A nanobody against an HTH psq-type domain protein from Eubacteriales

The binder covers a surface formed by two helices and the short loop between them, part of an HTH psq-type domain-containing protein from Eubacteriales. The structures and binding effects described here are computed rather than measured, and may be mistaken.

Target sequence: MAKRALTEAQKNRIWQLSEEDGFSQSKIAPLYDVSQSTIHNVLKEKRHEAEIAELKNQMQNAMARGVQAAIEDGSVSPTNSPLYLEDK

Starting nanobody: QVQLVESGGGLVQPGGSLRLSCAASGISISGSSMGWYRQAPGKQRELVARSLVDGSAKYADSVKGRFTISRDNDKSTVYLQMNSLKPEDTAVYYCNIRAIPDDTGGLLESWGQGTQVTVSS

The predicted pose of the binder on its target:
């Protein structure tokens, strides 16, 4: 029977076996009947995905901190509206 | 075949300590990956700590600096030392093993039955 390409679930398991368990690529490859080079490419792909996800998380946290700081110093508060004139 | 038995759970006050043990039978833990996971009611099981094949360790951010995983290959046992416990650490703690035996076995994975840890005043 023709061999099928690795599924996303299999790629996630390969990532787990390598990164969370520390198994070598030569140890993992026989489990899926693929070359060590194929395992290397899967791990490279997953590493790039993880790096992108972390960068997105850092951007979201920085944006949240910026909004919170603006709220705390009153920059976005309705009481700073030009329609509310206190110099009175 | 492969069996994991957890022990050391219990009730402890905040700031207290517990040491969990996971004894493996039916397999040598040398060359295996072993770790601890936890599940609180209504939540998904999450990684707490893992002792990797190469002897290094990984921790969830929420427990770094407070929990330490270690193993004793001669006793086929992995330990989790839990210090500075907080109410949010309350969960059932499960031991897990993953191994790829050389003797034509595929991936072997086994879970323990779990041990309850309750942190409450």

Numbering is sequential along each chain, with no antibody scheme. Changes always refer to the binder. Among residues given three-letter names, those up to 32 are the target's and the rest are the binder's.

At the start, the target's Asp21 forms salt bridges with Arg50 in CDR2 and Arg98 in CDR3, and a hydrogen bond with Ser33 in CDR1. Ile100 and Leu107 in CDR3 lie against a greasy patch of Leu17, Phe23 and Leu31, while Asp102 and Glu109 pair with the target's Lys27 and Arg13. Each mutant is made from, and compared with, the current lead, initially this design.

1. S28T in CDR1, with A99M and G106S in CDR3, leaves predicted affinity about level. Position 28 has no lasting contact, and positions 99 and 106 only graze the target's Phe23 and Leu31, before and after. These peripheral sites appear to tolerate larger side chains without benefiting. The starting design remains the lead.

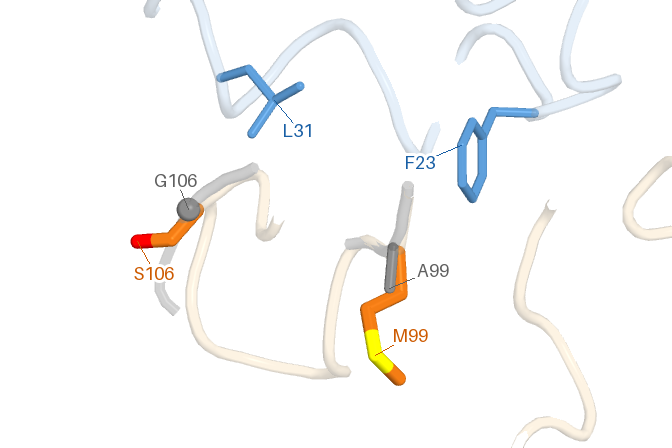
A99M and G106S near Phe23 and Leu31, with old side chains gray, new ones orange and target residues blue. These views use one predicted model apiece and draw its polar contacts as dashes; a bond that most other predictions lack is treated as absent in the text.

2. With S33N, K58Y and L107Y, predicted affinity falls steeply. No reliable pose emerges, so only the old contacts offer clues. Ser33 bonds to the target's Asp21, Lys58 in CDR2 to the backbone of Glu19, and Leu107 rests against Arg13, Leu17 and Leu31. Bulkier replacements may fit poorly, but none can be singled out.

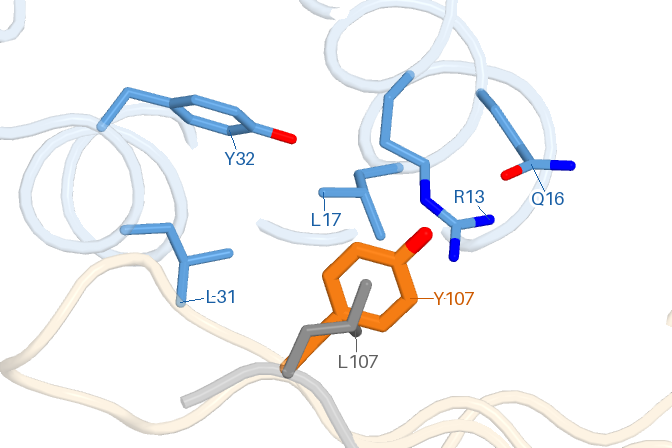
L107Y near the target's Arg13, Leu17 and Leu31, with the mutant superimposed on the lead's pose.

3. The predicted effect of S33R, I100L and L107Y is strongly negative. Arg33 trades serine's hydrogen bond for a salt bridge with the target's Asp21, but Arg50 loses its own. Tyr107 hydrogen-bonds to Arg13, while Glu109 loses its pairing there. Positions 100 and 107 both leave Leu31. The new polar contacts seem merely to displace old ones, at the expense of hydrophobic cover.

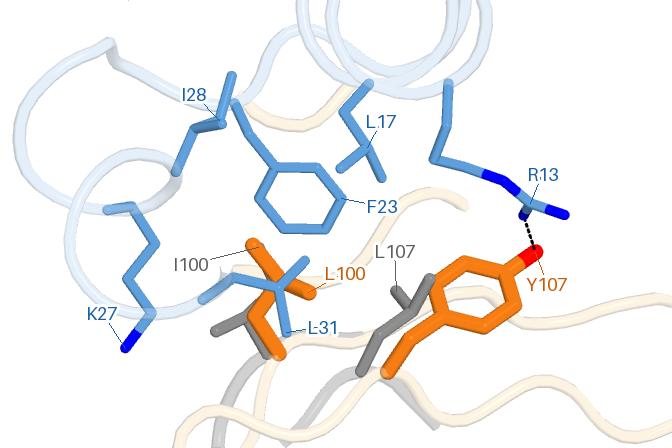
I100L and L107Y beside the target's Arg13, Leu17, Phe23 and Leu31.

4. P101Y, G105P and G106S, all in CDR3, raise predicted affinity. Where glycine had no lasting contact, Pro105 settles against the target's Pro30 and Leu31, adding nonpolar surface and perhaps stiffening the loop. Tyr101 stays clear of the target, and Ser106 only brushes Leu31. Arg98 gains a salt bridge with Glu20, and Ile100 reaches Ile28 while losing its backbone hydrogen bond to Lys27. Pro105 is a plausible contributor, though not isolated. All three changes pass into the new lead.

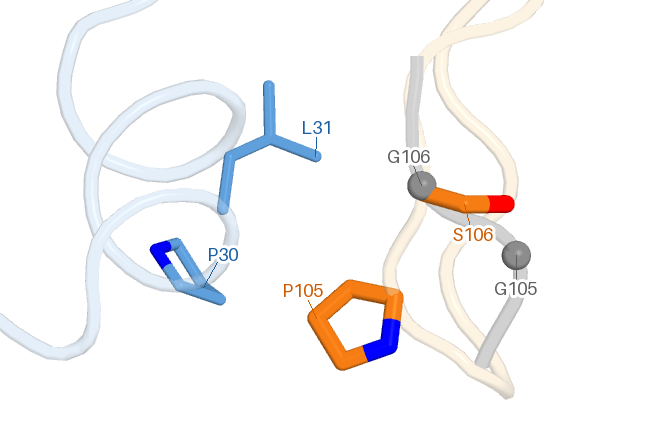
G105P and G106S beside the target's Pro30 and Leu31, with the earlier binder superimposed on the mutant's pose.

5. Predicted affinity falls sharply with R98Y, I100V and L107D. The complex cannot be modelled with confidence. Tyrosine lacks the charge that pairs Arg98 with the target's Glu20 and Asp21, valine shortens Ile100, and aspartate brings a charge to Leu107's place beside Leu17 and Leu31. Any of these could be costly.

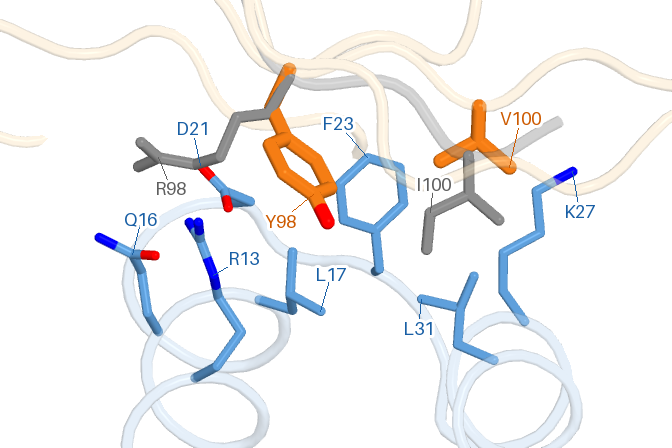
R98Y and I100V near the target's Asp21, Phe23 and Leu31, with the mutant superimposed on the lead's pose.

6. G31A in CDR1, together with R98D and P105L, has a large negative predicted effect. Asp98 pairs with the target's Arg13, relieving a like-charge encounter, but gives up the bridges to Glu20 and Asp21 and now faces Asp21 with the same charge. The acids seem to matter more here than Arg13. Leu105 also keeps Pro30 but loses Leu31, while binder position 31 still only skims Phe23.

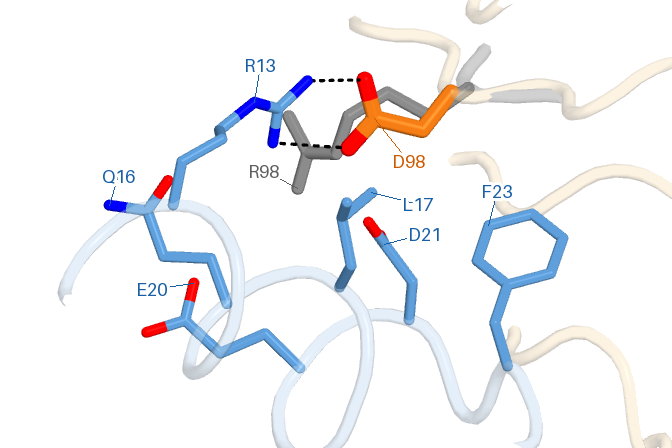
R98D among the target's Arg13, Gln16, Glu20 and Asp21.

7. For L52I and K58R in CDR2, plus L107S, predicted affinity falls. Arg58 preserves lysine's hydrogen bond to the target's Glu19 backbone, but Ile52 touches only Asp21, where leucine also reached Glu20. Ser107 hydrogen-bonds to Arg13 and abandons Leu17. Reduced packing at these two positions is the likely cost.

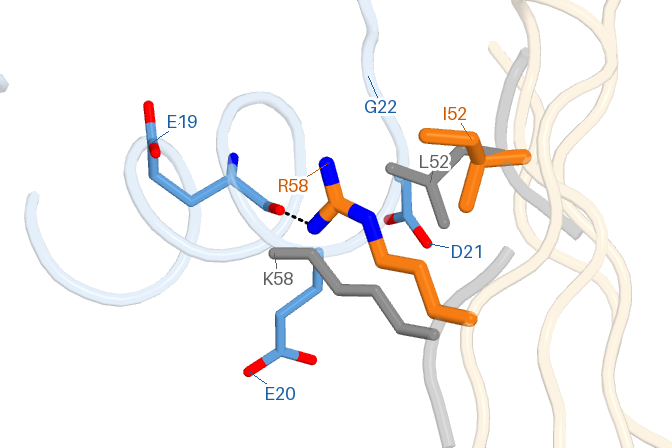
L52I and K58R along the target's Glu19, Glu20, Asp21 and Gly22.

8. R50I, L52V and E109L bring a large fall in predicted affinity. No dependable structure results. Nonpolar side chains cannot replace the salt bridges from Arg50 to the target's Asp21 and from Glu109 to Arg13, and valine has less reach than Leu52. The lost charge pairs are a reasonable, unproven explanation.

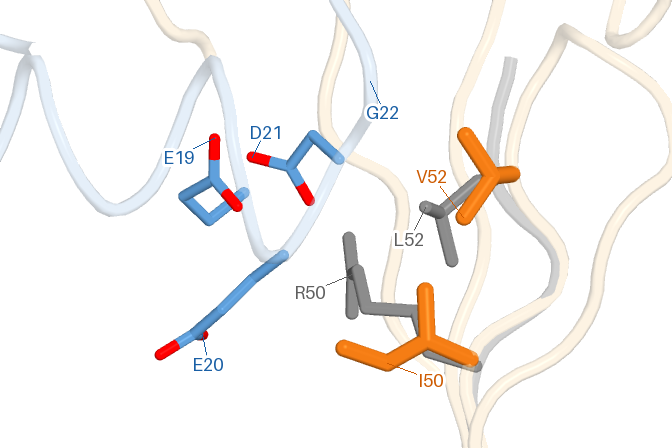
R50I and L52V near the target's Glu20 and Asp21, with the mutant superimposed on the lead's pose.

9. The predicted effect is negative for S33G, I100L and S106P. Glycine has no hydroxyl to offer the target's Asp21, and Leu100 again misses Leu31, suggesting that isoleucine's branching suits this patch better. Position 106 stays marginal. New framework contacts, from Tyr37 to Gln16 and Glu20 and from Leu47 to Glu20, apparently do not compensate.

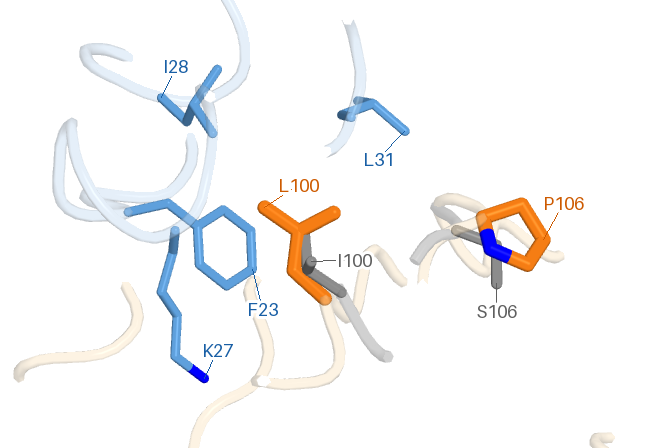
I100L and S106P near the target's Phe23, Lys27, Ile28 and Leu31.

10. Under R50L, R98L and S106D, predicted affinity falls a long way. The binder's placement is uncertain. Both arginines that pair with the target's Asp21 are gone, and an acid is added at the rim near Leu31. Leucine probably leaves the target's carboxylates poorly compensated.

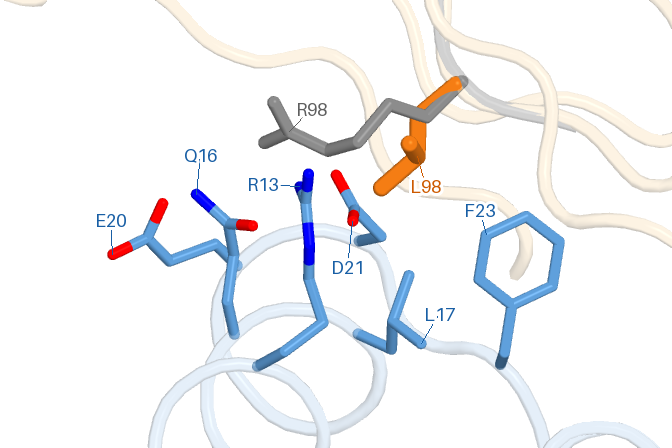
R98L near the target's Gln16, Glu20 and Asp21, with the mutant superimposed on the lead's pose.

11. R98W, P105V and L107F are strongly negative in predicted effect. There is no trustworthy pose to inspect. Tryptophan cannot form Arg98's salt bridges with the target's Glu20 and Asp21. Valine and phenylalanine keep the contacts near Leu31 nonpolar in character but alter their shape, and their own effects remain unknown.

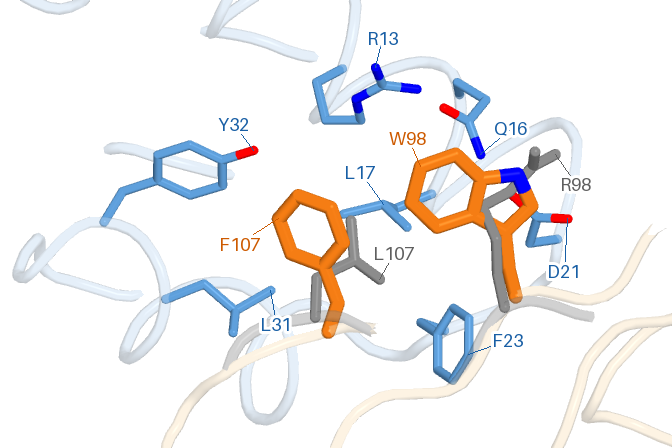
R98W and L107F near the target's Arg13, Leu17, Asp21 and Leu31.

12. With S28D in CDR1 and L52R and A57T in CDR2, predicted affinity rises. Arg52 keeps leucine's contact with the target's Glu20 and Asp21 and adds hydrogen bonds to the backbone of Ser18, Glu19 and Glu20. A helix ends here, and its exposed carbonyl oxygens are natural partners for a guanidinium group. Framework residues Tyr37 and Leu47 also engage Glu20. Binder positions 28 and 57 have no lasting contact, so Arg52 is the likeliest contributor. The mutant becomes the current lead, with all three changes.

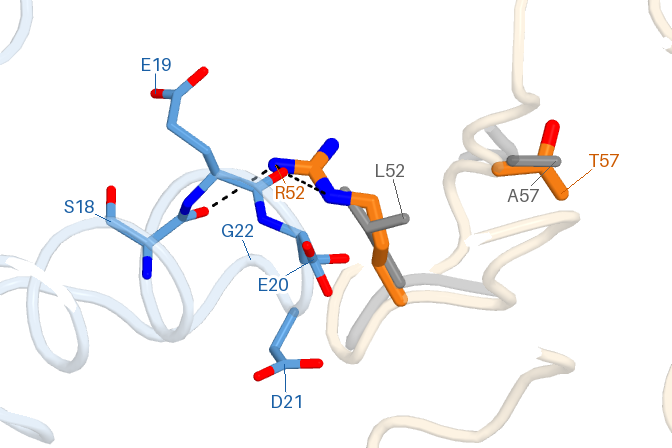
L52R and A57T near the target's Ser18, Glu19, Glu20 and Asp21.

13. A steep fall in predicted affinity follows R52D, R98Q and I100V. The modelled complex is too uncertain to read. Aspartate cannot donate Arg52's hydrogen bonds and would be repelled by the target's acidic stretch. Glutamine removes Arg98's charge, and valine trims the side chain covering Phe23 and Leu31.

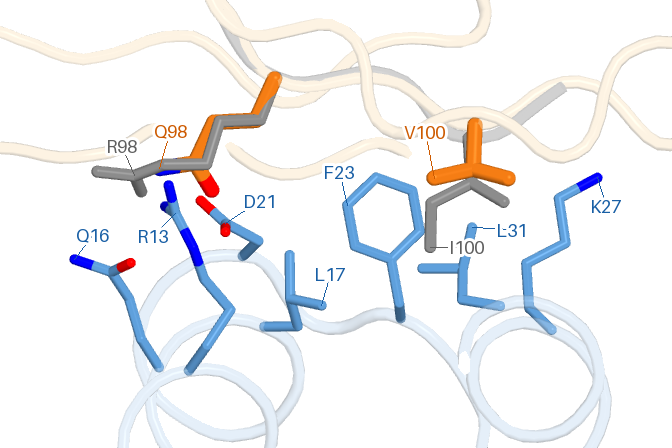
R98Q and I100V near the target's Asp21, Phe23 and Leu31, with the mutant superimposed on the lead's pose.

14. R52L, A99I and Y101P have a negative predicted effect. Leu52 still touches the target's Glu20 and Asp21 but loses the backbone hydrogen bonds, supporting a role for arginine. Ile99 only grazes Phe23, as alanine did. With proline back at 101, Ile100 regains its backbone bond to Lys27 but leaves Ile28, and Arg98 lets go of Glu20. This reverses shifts seen in mutant 4, so Tyr101 may act indirectly through loop shape.

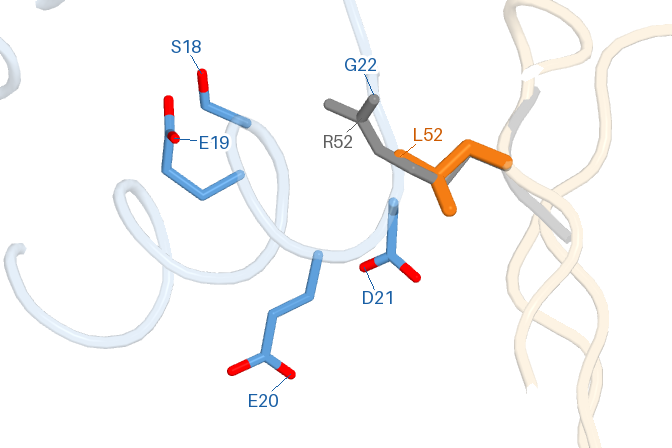
R52L beside the target's Ser18, Glu19, Glu20 and Asp21.

15. Predicted affinity falls heavily for R98K, A99V and L107Q. Lys98 retains the salt bridge to the target's Asp21 but loses Glu20 and Gln16, so charge alone may not substitute for arginine's broad, forked tip. Gln107 loses contact with Arg13 and sets a polar amide against Leu17 and Leu31. Position 99 remains peripheral, and Ile100 slips off Ile28.

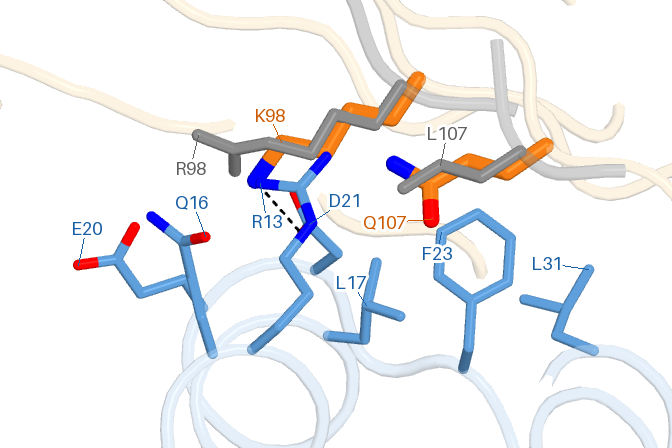
R98K and L107Q near the target's Arg13, Leu17, Glu20, Asp21 and Leu31.

16. For V53I in CDR2, with D102W and L107T, the predicted effect is strongly negative. Ile53 keeps valine's backbone hydrogen bond to the target's Asp21 and its contact with Gly22 and Phe23. The likelier losses lie in CDR3: Trp102 forfeits the salt bridge to Lys27, and the shorter Thr107 reaches Leu31 but neither Arg13 nor Leu17.

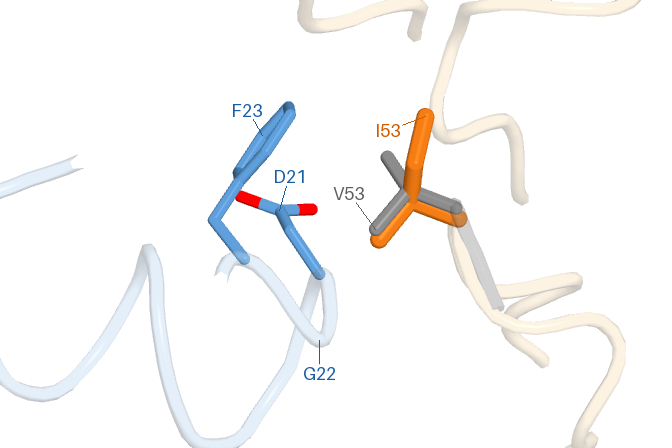
V53I beside the target's Asp21, Gly22 and Phe23.

The best design overall is mutant 12, carrying S28D, L52R, A57T, P101Y, G105P and G106S. Its predicted affinity is far above that of the start, and its modelled interface is moderately confident.

Final nanobody: QVQLVESGGGLVQPGGSLRLSCAASGIDISGSSMGWYRQAPGKQRELVARSRVDGSTKYADSVKGRFTISRDNDKSTVYLQMNSLKPEDTAVYYCNIRAIYDDTPSLLESWGQGTQVTVSS

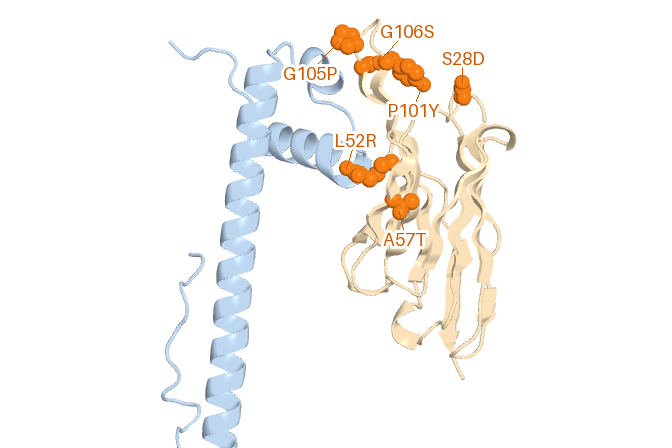
The whole final complex, with the target pale blue, the binder pale orange and side chains that differ from the start as orange spheres.

The predictions favor a binder that surrounds the target's acidic helix end with positive charge and hydrogen-bond donors. Arg50 and Arg98 pair with Asp21, Arg98 also reaches Glu20, and Arg52 meets the backbone of Ser18 to Glu20. A small hydroxyl at 33, the backbone of Val53, and the framework's Tyr37 and Leu47 complete this region.

Over the neighboring hydrophobic patch, they favor fitted aliphatic side chains: Ile100 against Phe23, Ile28 and Leu31, Pro105 against Pro30 and Leu31, and Leu107 against Leu17 and Leu31. Acids at 102 and 109 complement the target's Lys27 and Arg13, while positions 99 and 106 seem more permissive.

The predictions argue against removing the arginines, bringing acids near Asp21, and placing short, polar or aromatic side chains at 107. Every mutant altered at 98 or 107 falls in predicted affinity, although each carries other changes too, so these preferences are inferences from the series as a whole.